The target is caltractin from Chlamydomonadales.

Target sequence: MTAKMGERDSREEIIKAFRLFDDDGSGTITLKDLRRVAKELGENLTDEELQEMIDEADRDGDGEINEEEFIRIMKKTSLF

Starting nanobody, numbered sequentially along the chain: QVQLQESGGGVVGPGGSLRLACAFSGRTSSIGITAWFRQTPGEERDFVAAIRRIFGPTSYGDFVEGRFTITRDNAKNTVNLQMNFLKPEDTADYYCAASKSYFHADHWDYWGQGTQVTVSS

In silico complex, binder last:
Amino acid sequence: MTAKMGERDSREEIIKAFRLFDDDGSGTITLKDLRRVAKELGENLTDEELQEMIDEADRDGDGEINEEEFIRIMKKTSLF
Amino acid sequence: QVQLQESGGGVVGPGGSLRLACAFSGRTSSIGITAWFRQTPGEERDFVAAIRRIFGPTSYGDFVEGRFTITRDNAKNTVNLQMNFLKPEDTADYYCAASKSYFHADHWDYWGQGTQVTVSS
């Protein structure tokens, strides 16, 4: 068995996490949102590292993470 | 480089509890996800739990059934697995693993050497 990540009841928690990042209700997570949350968590992340996070989830290349993209990347291997 | 060291394994009776720790050393700022896996002889590694550095939800394997809790202690640079209500079926080598990915990992960049958990009747 490969190292597949799985959750019992994660959709509601994933949506809650999205809402914490999208403080303004804009519908997307931006670099500014990530910078704010990282500061609140006490993480010393560079803008380059924060951009890497966006790039990992943003397959369409629009520079932001919408709710659908966030849910998809959090459950990426659910089809197996 | 990142090195992972597990601790906290041992022998416990059914219904008992153990707390595993995964200590990180080296360039830990590159880690986005930390996870625990387990393996019994002759079996493939099973996913136990994962915790993300930034993004909220923790993940658990189906067999955990609410009995285990993964937590992160940034001050001590550890990730811990609290295991409660242990069953003989939980007997295995437990490994911590880390990935540079932030949201989801199919591949794990770093592995520890493992710690044995034995639940005997």

All structures and binding effects described here are inferred by computation, not observed in experiments.

## Step 1: positions 54, 55 and 102

The binder takes three mutations: I to L at position 54, F to Y at 55 and Y to K at 102. Predicted binding is reduced, and the starting design remains the running best. The original side chains all touch target M53, and binder F55 also meets target F21, L34 and F70. The variant has no reliable pose, but a hydroxyl and a charge plausibly suit this oily surface poorly.

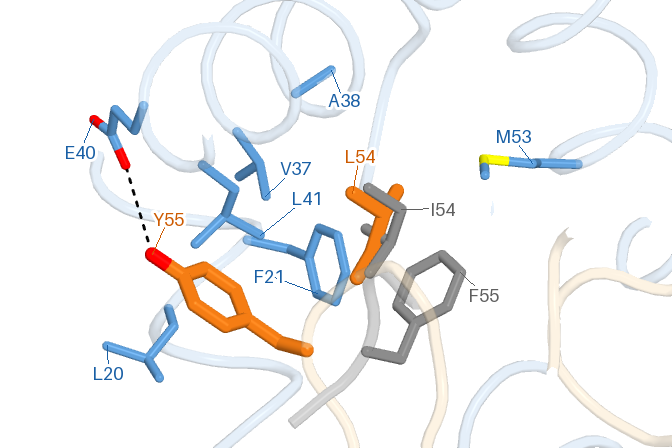
I to L at 54 and F to Y at 55 near target F21 and M53, with old side chains gray, new ones orange and target residues blue. These views use one predicted model apiece and draw its polar contacts as dashes; the text goes by what most predictions agree on, which may be fewer bonds.

## Step 2: positions 52, 54 and 57

In CDR2, R changes to S at position 52, I to L at 54 and P to V at 57. Predicted binding improves, making this the running best. Position 52 trades a salt bridge with target E7 for contact with F80, which binder V57 also reaches. Binder L54 keeps target F21 and M53 and adds A38. The pose shifts, moving binder I33 and F47 from target M5 to L79. This new hydrophobic packing may explain the gain, though no single mutation can be credited.

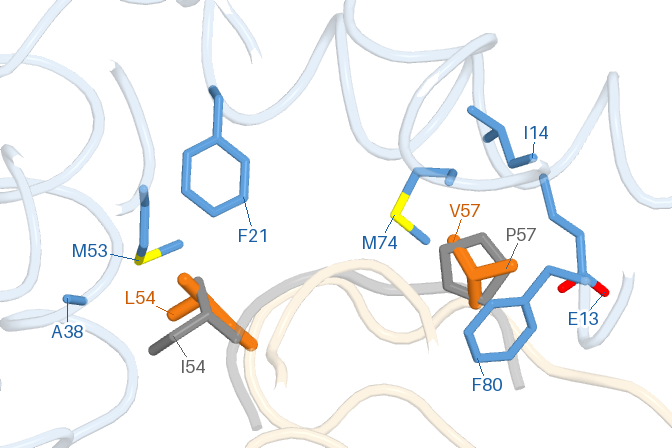
I to L at 54 and P to V at 57, with target I14, F21, M53 and F80.

## Step 3: position 59

Changing S to A at position 59 leaves predicted binding essentially unchanged, and the running best stands. Alanine loses a hydrogen bond to the target's L79 backbone but still touches F80, so that bond appears dispensable.

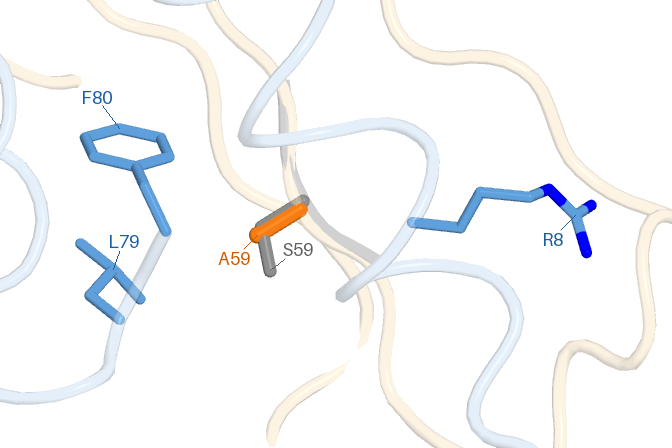
S to A at 59 beside target L79 and F80.

## Step 4: position 105

With A to P at position 105, predicted binding is weaker, and the mutation is dropped. Proline touches target L79, but the backbone hydrogen bond to T77 disappears, as does binder H104's bond to target E56. The rigid ring may disturb the shape of CDR3.

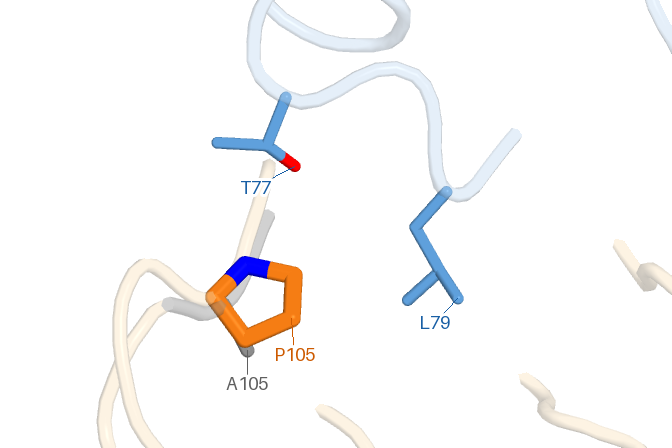
A to P at 105 beside target T77 and L79.

## Step 5: positions 54, 55 and 58

The mutations are L to W at position 54, F to I at 55 and T to N at 58. Predicted binding is greatly reduced, so none is kept. No dependable pose emerges. The changes could disrupt both the fit around target F21 and binder T58's hydrogen bonds to target E13.

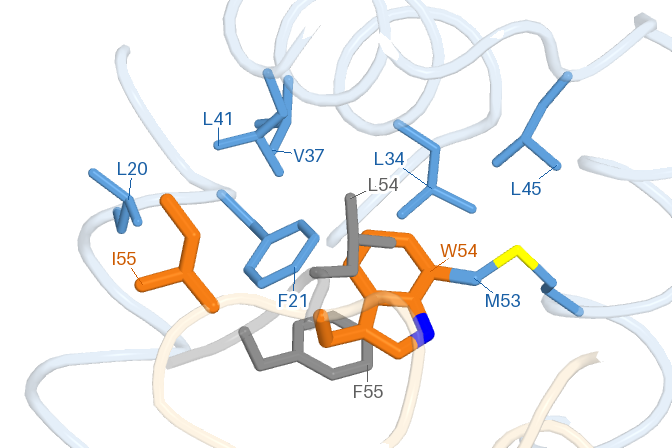
L to W at 54 and F to I at 55 near target F21, L34 and M53.

## Step 6: positions 31, 59 and 104

Here I becomes V at position 31, S becomes A at 59 and H becomes Y at 104. Predicted binding is stronger, and all three enter the running best. Binder Y104 keeps histidine's hydrogen bond to target E56 and its contacts with I73, K76 and T77. Position 31 has no stable target contact, although nearby binder S29 gains a hydrogen bond to target E49. Since A59 alone was neutral, the larger ring at 104 or an adjustment of CDR1 may be responsible.

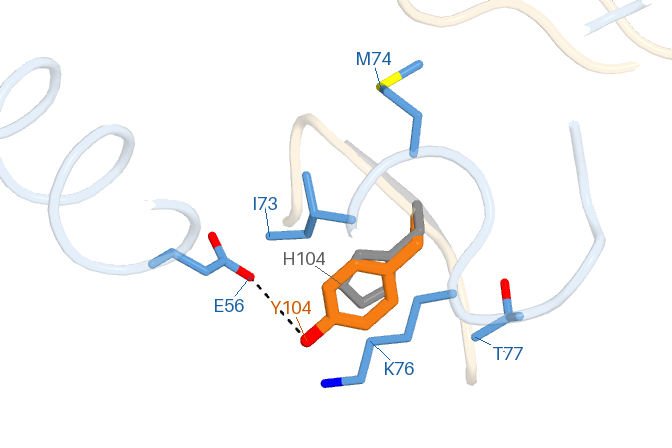
H to Y at 104 with target E56, I73, K76 and T77.

## Step 7: position 34

Replacing T with V at position 34 improves predicted binding and gives a new running best. Neither residue touches the target consistently, and binder F55 loses contact with target M53, so the contacts do not explain the gain. Valine may pack better within the nanobody.

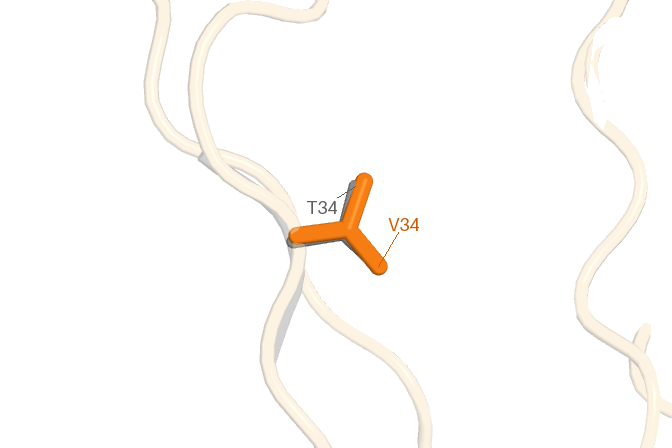
T to V at 34, with no target residue close enough to show.

## Step 8: positions 54, 104 and 105

This step combines L to F at position 54, Y to F at 104 and A to S at 105. Predicted binding is much weaker, and the variant is discarded. Binder F54 reaches more of the hydrophobic surface, including target L34, V37 and L41. However, the CDR3 hydrogen bonds to target E56 and T77 vanish, along with binder I33's packing against target L79 and F80. These losses apparently outweigh the added contact.

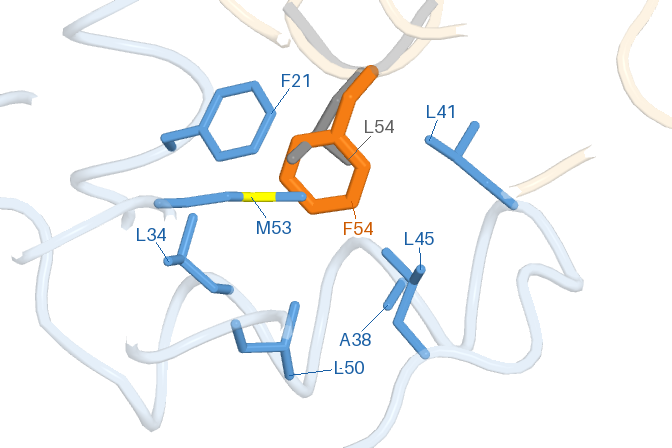
L to F at 54 among target F21, L34, L41 and M53.

## Step 9: positions 52, 104 and 108

S changes to Q at position 52, Y to F at 104 and W to E at 108. Predicted binding falls sharply, leaving the running best in place. The pose is uncertain, but binder F104 lacks a hydroxyl for target E56, and E108 puts a charge where tryptophan lay against target L79. Glutamine may also crowd target F80.

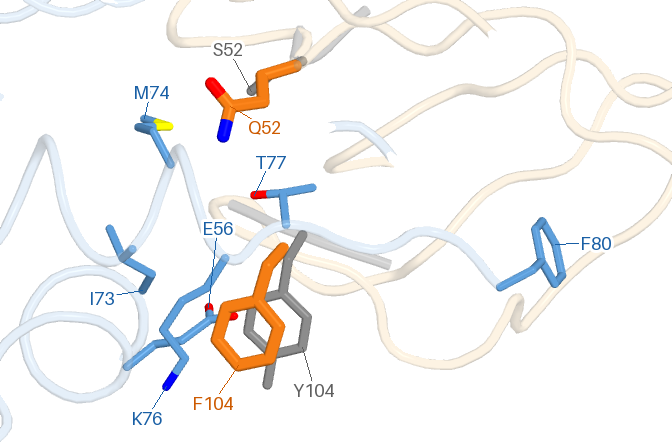
Y to F at 104 and S to Q at 52 near target E56, K76 and F80.

## Step 10: positions 52, 54 and 55

CDR2 receives S to P at position 52, L to D at 54 and F to L at 55. Predicted binding is far weaker, and the set is rejected. With no trustworthy pose, the cause is unresolved. A likely contributor is the charged aspartate replacing a leucine that sat among target F21, A38 and M53.

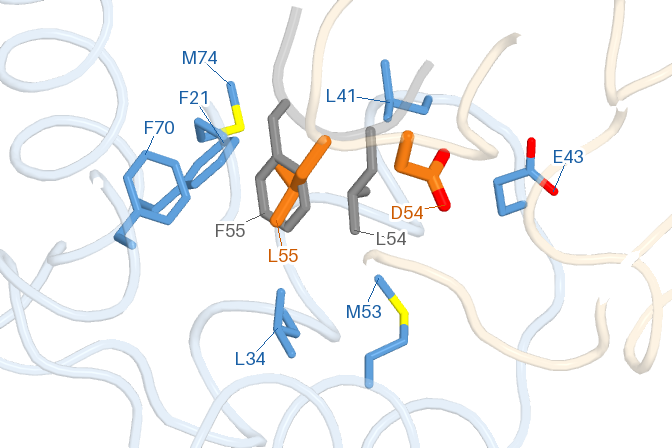
F to L at 55 and L to D at 54 near target F21, L34 and M53.

## Step 11: positions 33, 102 and 103

I becomes L at position 33, Y becomes M at 102 and F becomes W at 103. The running best holds, as predicted binding is greatly reduced. Binder M102 keeps target L45 and M53, while W103 adds I65 and a hydrogen bond to the M53 backbone. Yet binder L33 and A50 lose target L79, and S52 loses F80. The larger ring or the reshaped side chain at 33 may unsettle the packing on the target's tail.

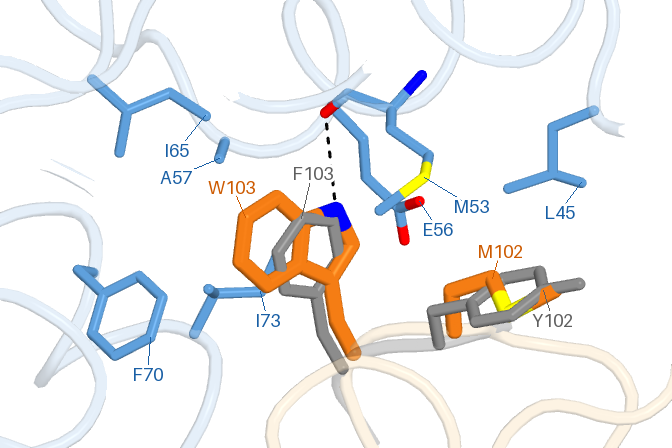
F to W at 103 and Y to M at 102 with target L45, M53, I65 and F70.

## Step 12: positions 52, 55 and 103

The binder takes S to R at position 52, F to Y at 55 and F to G at 103. Predicted binding is much weaker, and nothing carries forward. No pose is reliable. Glycine removes a ring that contacted target M53, A57, F70, I73 and M74, probably leaving a cavity, though the other mutations may contribute.

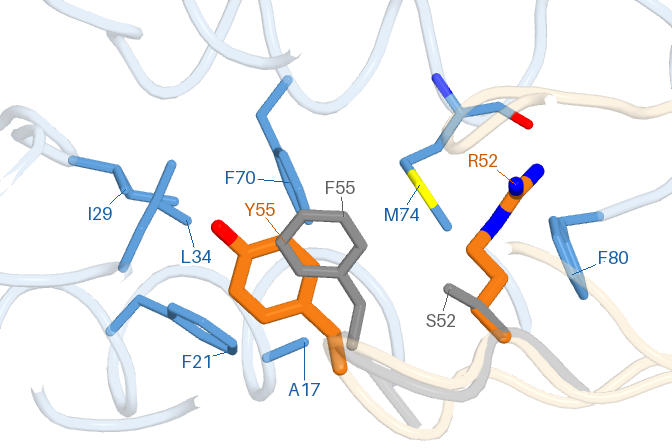
F to Y at 55 and S to R at 52, overlaid on the earlier pose near target F21, F70 and F80.

## Step 13: position 52

S to A at position 52 greatly reduces predicted binding, so serine stays. Removing just the hydroxyl leaves no dependable pose. Serine's packing against target F80 does not explain this sensitivity; its hydroxyl may support the CDR2 shape adopted in step 2.

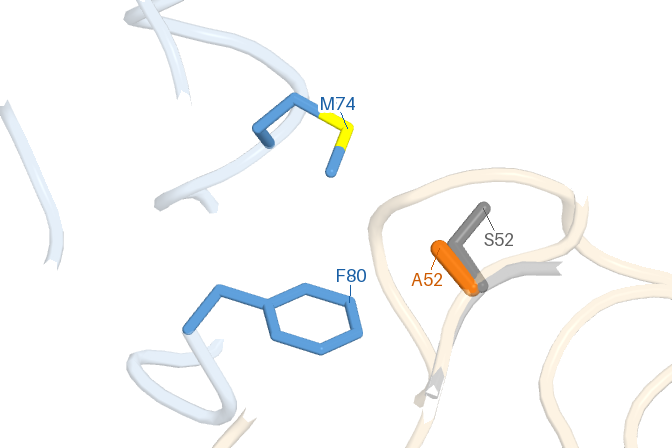
S to A at 52, overlaid on the earlier pose beside target M74 and F80.

## Step 14: positions 55, 102 and 104

F changes to Y at position 55, Y to S at 102 and Y to H at 104. Predicted binding drops steeply, and the running best is retained. The pose is again uncertain. Binder S102 probably covers less of target L45 and M53, while Y55 brings a hydroxyl to a hydrophobic pocket. Every Y55 variant so far loses, though always alongside other mutations.

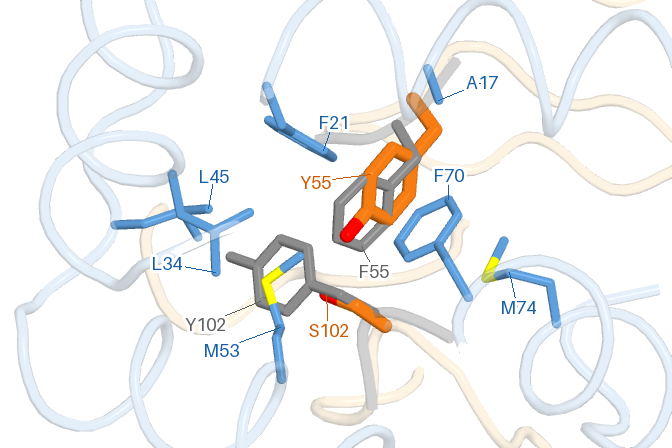
F to Y at 55 and Y to S at 102 near target F21, L45, M53 and F70.

## Step 15: position 105

A to P at position 105, now on the updated running best, weakens predicted binding and is not kept. This time the backbone hydrogen bond to target T77 survives, so its loss cannot explain both results. Proline again touches target L79, while binder I33 loses that contact. Subtle loop distortion remains a possible cause.

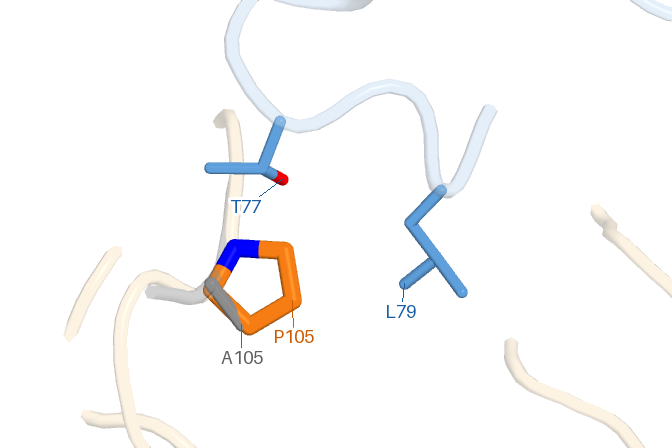
A to P at 105 with target T77 and L79.

## Step 16: positions 52, 57 and 104

S becomes N at position 52, V becomes I at 57 and Y becomes H at 104. Predicted binding is far weaker, so the mutations are discarded. Binder I57 adds target A17 and F70, but N52 only grazes F80, and H104 loses target I73 and the hydrogen bond to E56. Losing S52 may matter, as step 13 suggests.

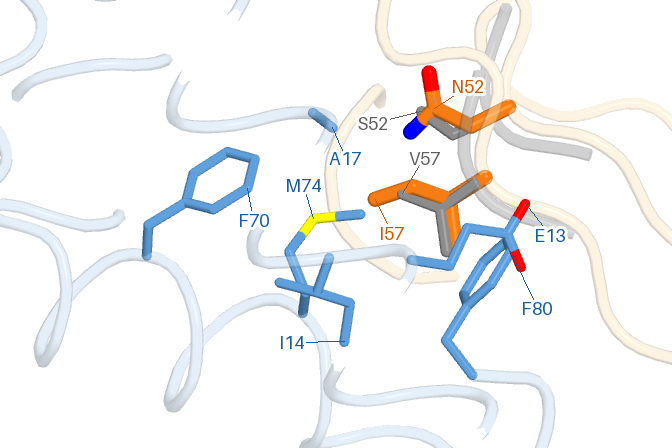
V to I at 57 and S to N at 52 near target A17, F70, M74 and F80.

## What the predictions favor

The best design overall comes from step 7, with much stronger predicted binding than the start. It carries V31, V34, S52, L54, V57, A59 and Y104.

Final sequence: QVQLQESGGGVVGPGGSLRLACAFSGRTSSVGIVAWFRQTPGEERDFVAAISRLFGVTAYGDFVEGRFTITRDNAKNTVNLQMNFLKPEDTADYYCAASKSYFYADHWDYWGQGTQVTVSS

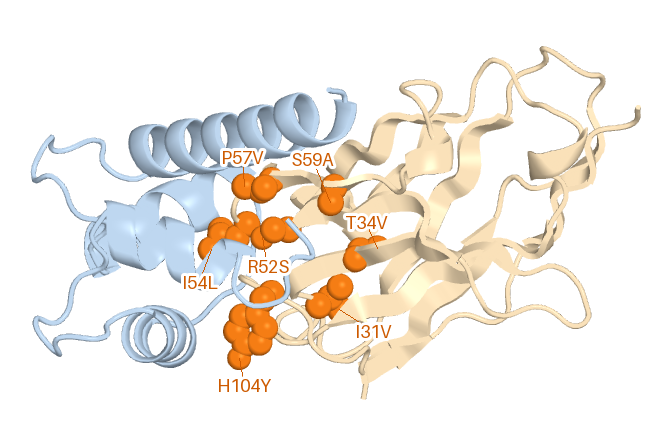
The final complex, with target pale blue, binder pale orange and mutated side chains as orange spheres.

The predictions favor a hydrophobic center: binder L54 and F55 around target F21, V57 against I14 and M74, Y102 against L45 and M53, and F103 against M53, F70 and I73. The target's tail, L79 and F80, is covered by binder I33, F47, S52, A59 and W108. Polar contacts line the rim, pairing binder R27, R53, T58 and Y104 with target E49, E43, E13 and E56, respectively.

Single mutations support keeping serine at 52, choosing valine at 34 and avoiding proline at 105. Combined mutations argue more tentatively against charges or hydroxyls in the hydrophobic center, larger rings at 54 or 103, and replacing F55 or Y104. Extra contacts do not improve predicted binding in variants that also loosen the hold on the target's tail.